User: What is the target, and where does the binder sit?

Expert: It is a protein with a ClpX-type zinc-binding domain, from an unclassified alphaproteobacterium. The site spans short strands, adjoining loops and nearby helices, and is faced mainly by the second and third helices of a 91-residue minibinder.

User: The target sequence is MRRKLGVIAGLLRLQSRLRCSFCGKGADQVGRLVAGPSVYICDECIKTCVAVVEQHGGFPPARAAEQDRSTHA
The starting binder is SNELDELLAMIDEDEAMINDVLAEIEAAPDSDSKEAKAERNVLESNKLTLEAHRSEVEKMKAEGKEDPKAIKRIKQTLETIRTDTKAIAAQ

Co-folded model of the target and the binder:
């Protein structure tokens, strides 16, 4: 009941905050939202960002240099 | 350091608050609404973000290296999560 009788202005403000900062889609229009400093990014935009990084040779050397796929058992 | 321990305490507090709000949403008569599903989805993702930041803070402690920019970023993200969790709970 609190949601139906709650503060309408508060609900509208919350809906405007819970949206992807990249594409603007709301939390109800995407699969996932991931929080950052005063921002969110959705699963669809994350996938696009990953594709861009992969196209440019993968993740930066600092991260990629620590990844060893040939580790012996 | 005292600052890294304070971040870990903030993470614990935010996680506990999220768990309480999730339980409240799931018990509500409108738990199947579009709004409730969106709120649960955000809260679930935010719990995973908290765990990722916990790992980042634990790594700084283990290495004895404090990264001021990472600390600032993590703190700002925790404030975003706390603010939105409180806003969801206030409805």
């Amino acid at each position: 009941m609190r949601r139906k009788l709650g503060v309408i202005a508060g609900l509208l403000r919350l809906q405007s905050r819970l949206r992807c900062s990249f594409c603007g889609k709301g939390a109800d229009q995407v699969g996932r939202l991931v929080a950052g400093p005063s921002v969110y990014i959705c699963d669809e935009c994350i996938k696009t960002c990953v594709a861009v990084v992969e196209q440019h040779g993968g993740f930066p050397p600092a991260r990629a240099a620590e990844q060893d796929r040939s580790t012996h058992a | 350091s005292n600052e890294l321990d304070e971040l870990l305490a903030m993470i614990d507090e935010d996680e506990a608050m999220i768990n309480d709000v999730l339980a409240e949403i799931e018990a509500a008569p409108d738990s199947d609404s579009k709004e409730a599903k969106a709120e649960r989805n955000v809260l679930e993702s935010n719990k995973l973000t908290l765990e990722a930041h916990r790992s980042e803070v634990e790594k700084m402690k283990a290495e004895g290296k404090e990264d001021p920019k990472a600390i600032k970023r993590i703190k700002q993200t925790l404030e975003t999560i706390r603010t939105d969790t409180k806003a969801i709970a206030a409805q």
How are mutants judged?

Expert: Each is compared with the reference, the best design so far. All structures and verdicts come from computation, not from measured affinities.

User: The binder's T80 touches target S38 and hydrogen-bonds to its backbone. Would T80V be a stronger or weaker candidate?

Expert: Weaker, by prediction, with no reliable placement on the target. Valine is about threonine's size but lacks its hydroxyl, so the hydrogen bond probably matters.

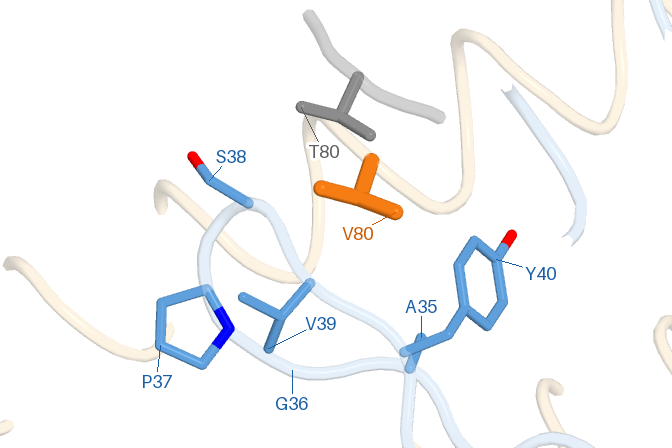
T80V beside target A35 through Y40, with the old side chain gray, the new one orange and target residues blue. In every panel, a dashed line is a polar contact in that particular model; the text counts only contacts that most of the models share.

User: Binder A38 rests against target A27 and D28. Is A38L better, worse or a tie?

Expert: A predicted tie, so the reference stays. Leucine meets the same two residues, suggesting room for bulk but no reward for it.

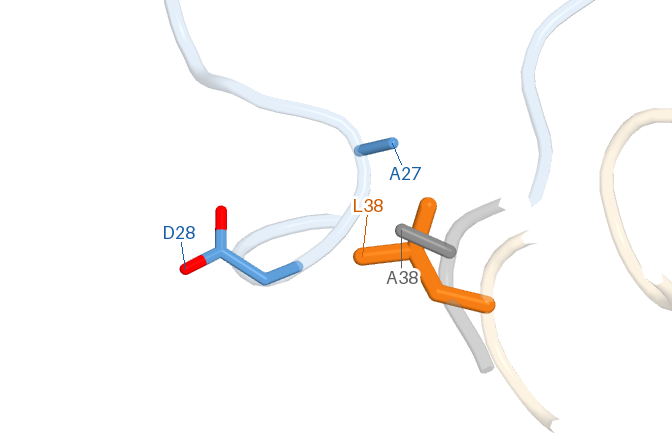
A38L beside target A27 and D28.

User: Next come E39L, N46R, D84H and A90Q. Binder D84 salt-bridges target R17, touches L18 and hydrogen-bonds to Y40. The others graze the target: E39 at L14, N46 at A35 and Y40, A90 at R2. Which way does binding move?

Expert: Sharply downward in the prediction, and the pose becomes uncertain. Losing the negative charge facing target R17 is a plausible cause, though four changes share the blame.

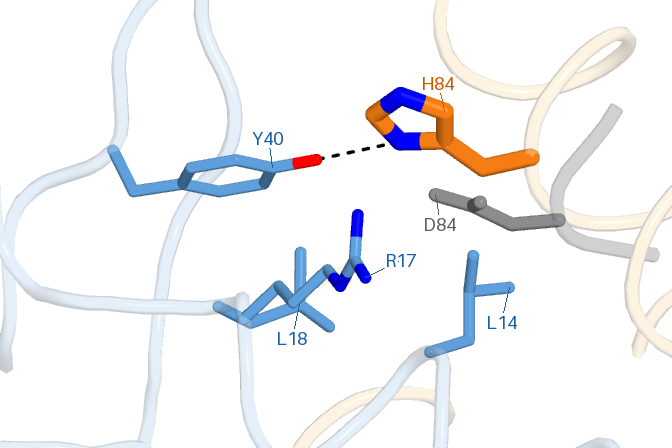
D84H with target L14, R17, L18 and Y40.

User: Binder E24 brushes target R2, A38 meets A27 and D28, S45 hydrogen-bonds to the L33 backbone, and I88 lies against L14. Keep or cut E24N, A38M, S45D and I88T?

Expert: Cut; predicted binding worsens. The binder shifts: M38 also reaches target L14, D45 salt-bridges R32, T88 only skims R2, L14 and R17, and N24 has no lasting partner. The new contacts may not repay the lost backbone bond and hydrophobic packing.

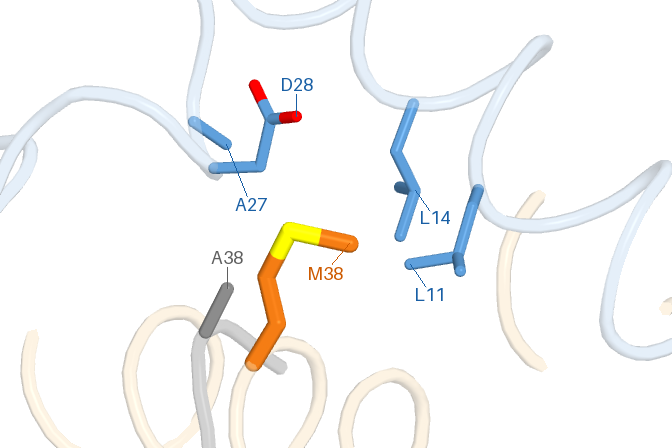
A38M with target L11, L14, A27 and D28.

User: Binder E39 grazes target L14, and I81 sits against A35. Are E39K and I81L likely to make it stickier?

Expert: No, it is predicted to be less sticky, with no dependable pose. Leucine branches differently and may fit target A35 poorly, but the charge reversal could also be responsible.

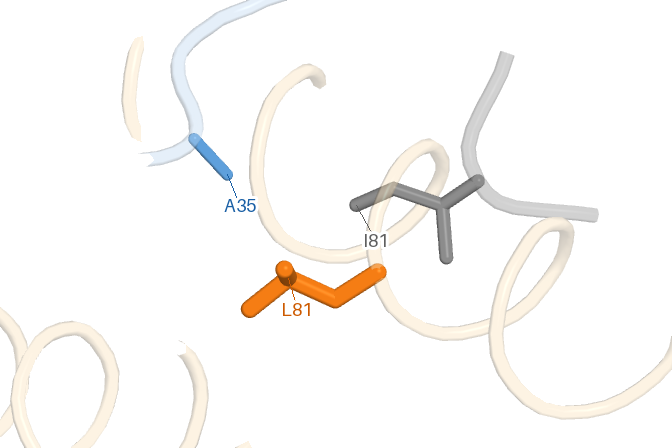
I81L beside target A35.

User: Binder I25 just reaches target R2, as E39 does L14. Stronger or weaker with I25V and E39S?

Expert: Neither; the prediction is about equivalent, and neither change is adopted. Both new residues lack steady target contacts, so those light touches seem dispensable.

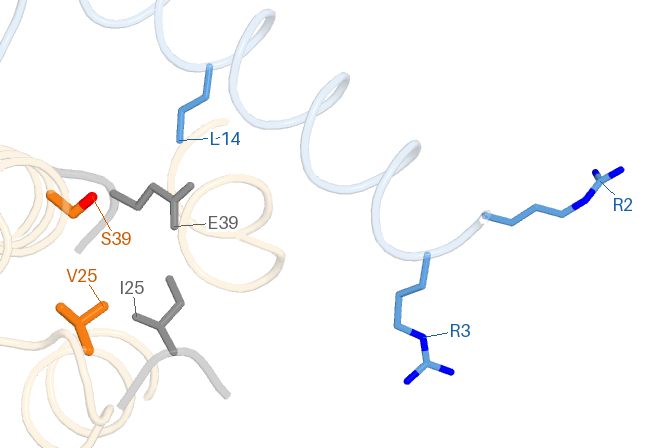
E39S and I25V with target R2, R3 and L14.

User: Binder K34 leans on target D28, and A38 on A27 and D28. What tag do K34L and A38D get?

Expert: A computed tie, leaving the reference unchanged. L34 loses its contact, while D38 still meets target D28. Tolerating an acid beside an acid suggests this edge is forgiving, perhaps because water reaches it.

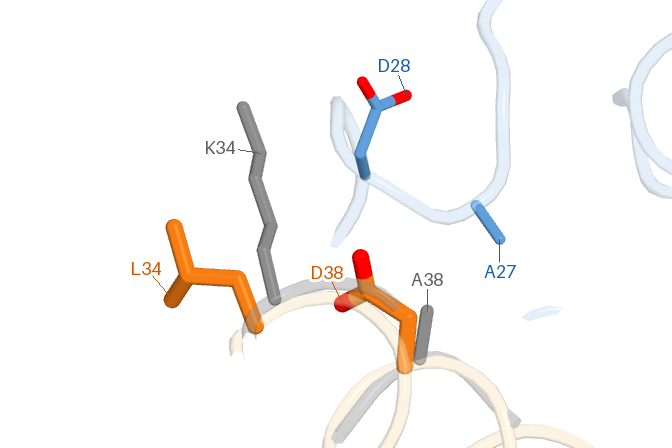
A38D and K34L near target A27 and D28, with the old binder overlaid on the new pose.

User: Binder V42 packs against target L18 and L33, and T77 against A35 and G36. Where do V42A and T77A push binding?

Expert: Far downward, as modelled, with no trustworthy pose. Alanine probably leaves gaps where branched side chains filled the interface, although the pair cannot be separated.

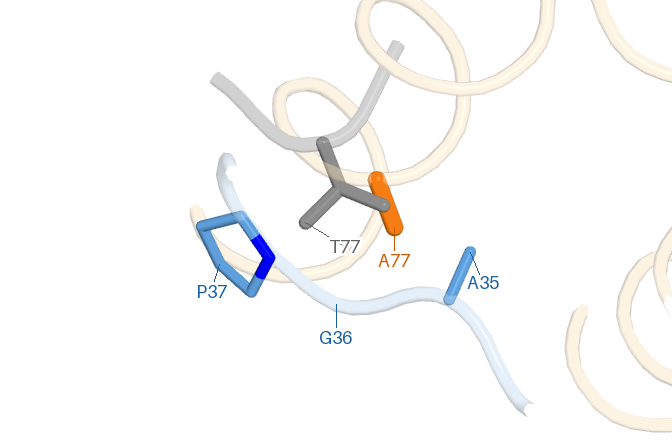
T77A with target A35, G36 and P37.

User: Binder K59 has no steady target contact, while Q91 hydrogen-bonds through its backbone to target R2. Your call on K59F and Q91N?

Expert: Keep; predicted binding improves, and this becomes the reference. F59 still has no partner, and N91 brushes target L11 and L14. Target Y40 gains packing from binder V42 and a hydrogen bond from N46. That closer fit may explain the gain, but neither change can be credited alone.

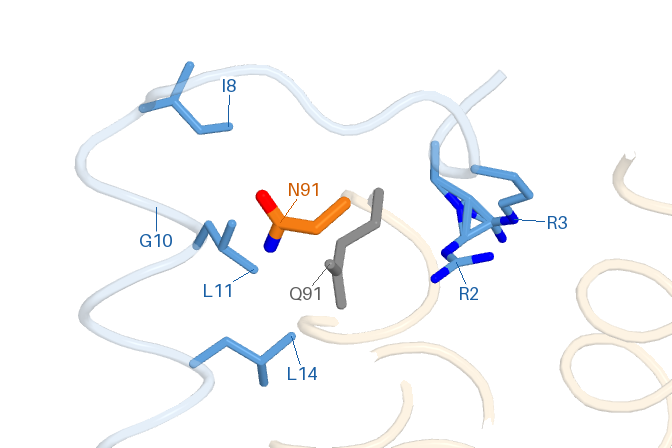
Q91N with target R2, R3, I8, G10, L11 and L14.

User: Binder A87 skims target L14, and A89 has no regular contact. Stickier with A87S and A89S?

Expert: No, less sticky in the model. S87 grazes target R13, and S89 stays unengaged. Binder E39 gains a salt bridge to target R3, T80 a bond to the G36 backbone, and D84 packing on R17, but I88 loses L14. That hydrophobic contact may be worth more, or the serines may weaken the helix.

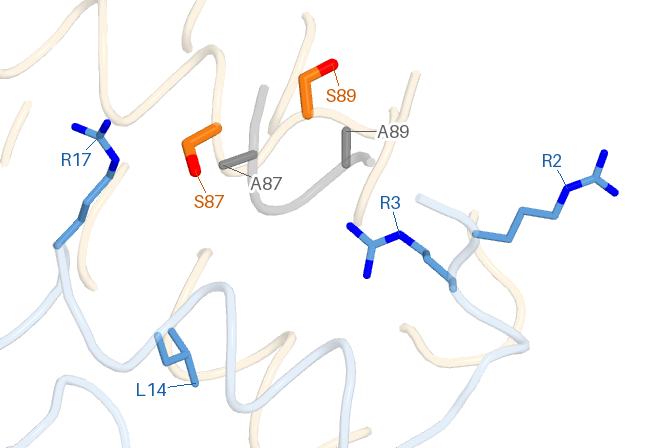
A87S and A89S with target R2, R3, L14 and R17.

User: Consider E24K, A38S, S45A and A87G. Binder E24 now has no stable contact, A38 meets target A27 and D28, S45 touches L33 and bonds to its backbone, and A87 grazes L14. Stronger or weaker?

Expert: Much weaker by prediction, without a convincing pose. Removing the hydroxyl at binder position 45 is a likely contributor, and glycine may loosen the third helix, but nothing isolates either effect.

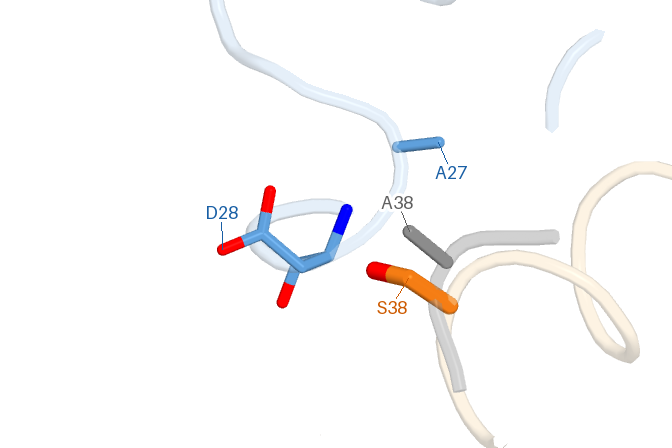
A38S near target A27 and D28, with the mutant overlaid on the reference pose.

User: Binder N41 hydrogen-bonds to the backbone of target A27 and V30, N91 brushes L11 and L14, and I25 and A89 lack steady contacts. How would you tag I25L, N41V, A89E and N91F?

Expert: Far worse, computationally, and the placement is unresolved. Valine cannot make asparagine's side-chain hydrogen bonds, which may unfasten that target loop, though the other changes could contribute.

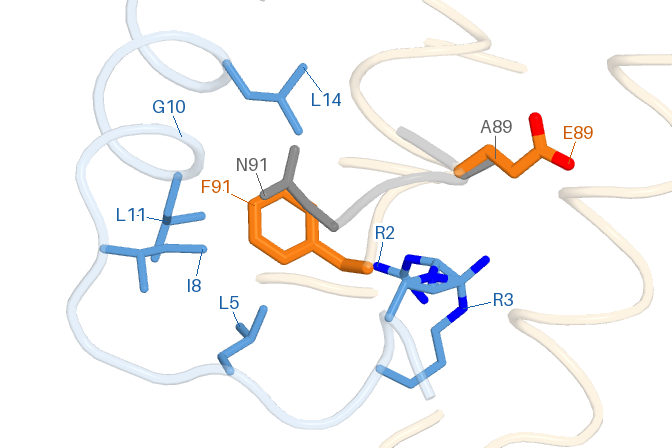
N91F and A89E, overlaid on the reference pose, with target residues including R2, L11 and L14.

User: Binder I88 nestles against target L14 and L18, while A89 has no partner. Which direction for I88Y and A89Q?

Expert: Steeply downward, the prediction says, with no settled pose. Tyrosine's large ring and polar tip may not suit those two leucines, although A89Q is not tested separately.

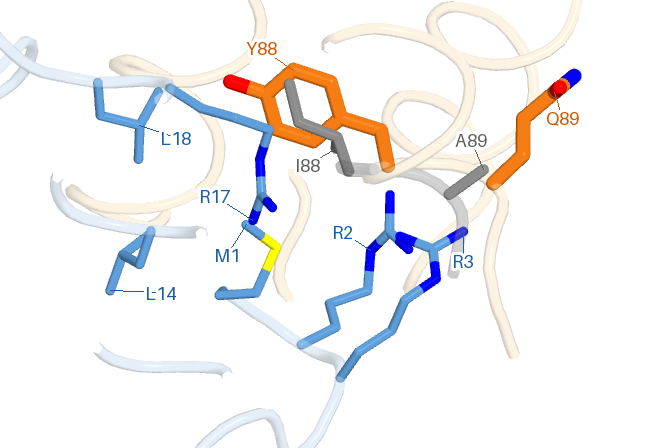
I88Y and A89Q with target M1, R2, R3, L14, R17 and L18.

User: Binder R73 lies against target P37. Keep, cut or indifferent on R73F?

Expert: Keep; modelled binding improves, making this the reference. F73 also lies against target P37, and binder T80 gains a hydrogen bond to the G36 backbone. Aromatic rings stack well on proline, so phenylalanine probably seats this loop better than a flexible, charged arginine.

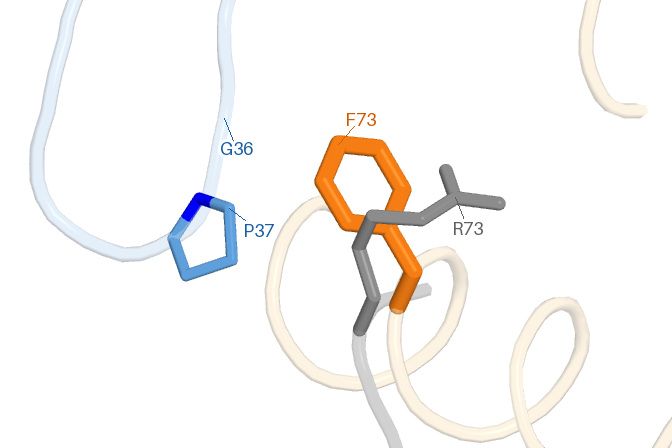
R73F with target G36 and P37.

User: Binder K37 grazes target D28, A38 meets A27 and D28, N41 bonds to the A27 and V30 backbone, and Q76 touches P37. Stickier with K37Q, A38L, N41E and Q76N?

Expert: No, predicted to be far less sticky, and no pose is reliable. A38L alone was neutral earlier, so suspicion falls more on the others. Glutamate at binder position 41 cannot donate hydrogen bonds to backbone carbonyls and brings negative charge near target D28.

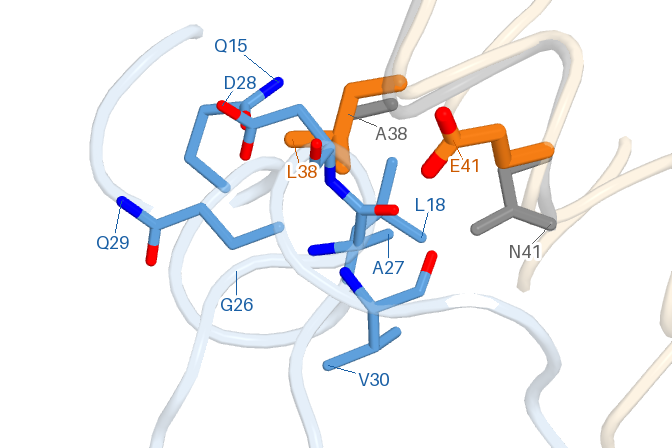
A38L and N41E, overlaid on the reference pose, with target residues including A27, D28 and V30.

User: Binder I25 and D32 lack steady contacts, A38 rests on target A27 and D28, and Q76 on P37. Stronger or weaker with I25V, D32G, A38G and Q76G?

Expert: Stronger, the model suggests, and all four enter the reference. V25 and G32 remain unengaged, G38 skims target A27 and D28, and G76 skims G36 and P37. Binder K37 now packs against target D28 and bonds to its backbone, while T80 loses its packing on S38. Smaller residues may let the surfaces settle differently, but the contacts single out no cause.

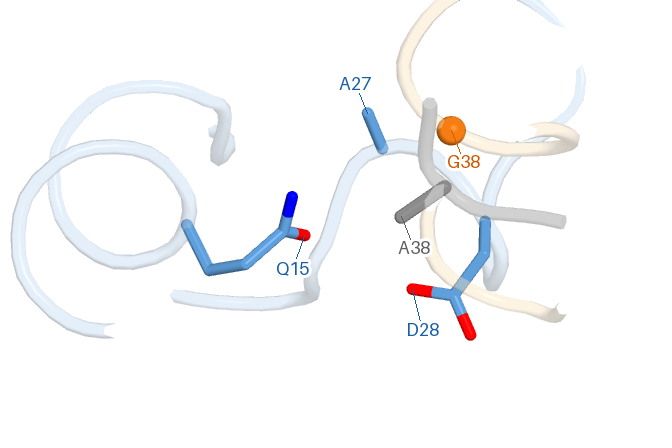
A38G with target Q15, A27 and D28.

User: Binder K37 holds target D28, N41 bonds to the A27 and V30 backbone, and L48 touches R32. D84 salt-bridges target R17, packs against L18 and Y40, and hydrogen-bonds to Y40. Better, worse or tie for K37M, N41Q, L48F and D84S?

Expert: Far worse, as predicted, so the reference stands. M37 and F48 lose their contacts, Q41 merely brushes target A27, V30 and G31, and S84 retains only the bond to Y40. Several anchors vanish together, which probably explains the size of the drop.

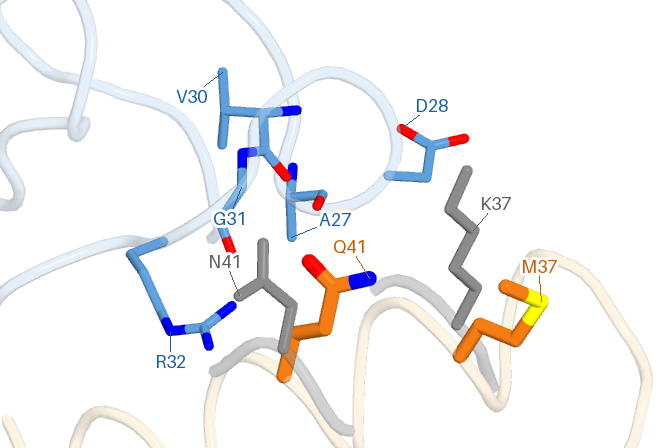
N41Q and K37M with target A27, D28, V30, G31 and R32.

User: Which design is best overall?

Expert: The one carrying I25V, D32G, A38G, K59F, R73F, Q76G and Q91N. It is predicted to bind far better than the start, with a confidently modelled interface.

Its sequence is SNELDELLAMIDEDEAMINDVLAEVEAAPDSGSKEAKGERNVLESNKLTLEAHRSEVEFMKAEGKEDPKAIKFIKGTLETIRTDTKAIAAN

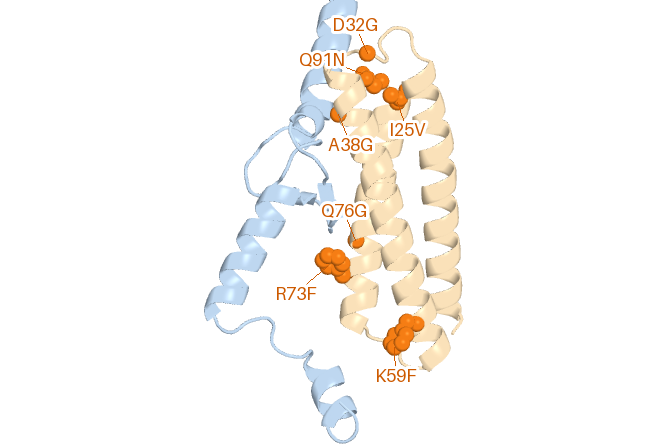
The whole final complex, with the target pale blue, the binder pale orange and side chains that differ from the start as orange spheres.

User: What does this target want from a binder?

Expert: The predictions favor short polar side chains that bond to the target's backbone: binder N41 to A27 and V30, S45 to L33, and T80 to G36 and S38. They also favor an acid at binder 84 facing target R17 and Y40, with N46 bonding to Y40 and K37 to the D28 backbone.

Around these, they favor compact, branched packing: binder V42 and I88 against the target's leucines, and T77 and I81 against A35. An aromatic ring at binder 73 suits target P37. Binder 38 accepts varied side chains, but extra bulk there brings no predicted gain.

The predictions discourage removing the hydroxyls at binder 45 and 80, replacing N41 or D84, shrinking V42 and T77 together, or making position 88 polar or bulky. Only the lessons at binder 38, 73 and 80 draw on single changes; the rest are inferred from combined changes and modelled contacts.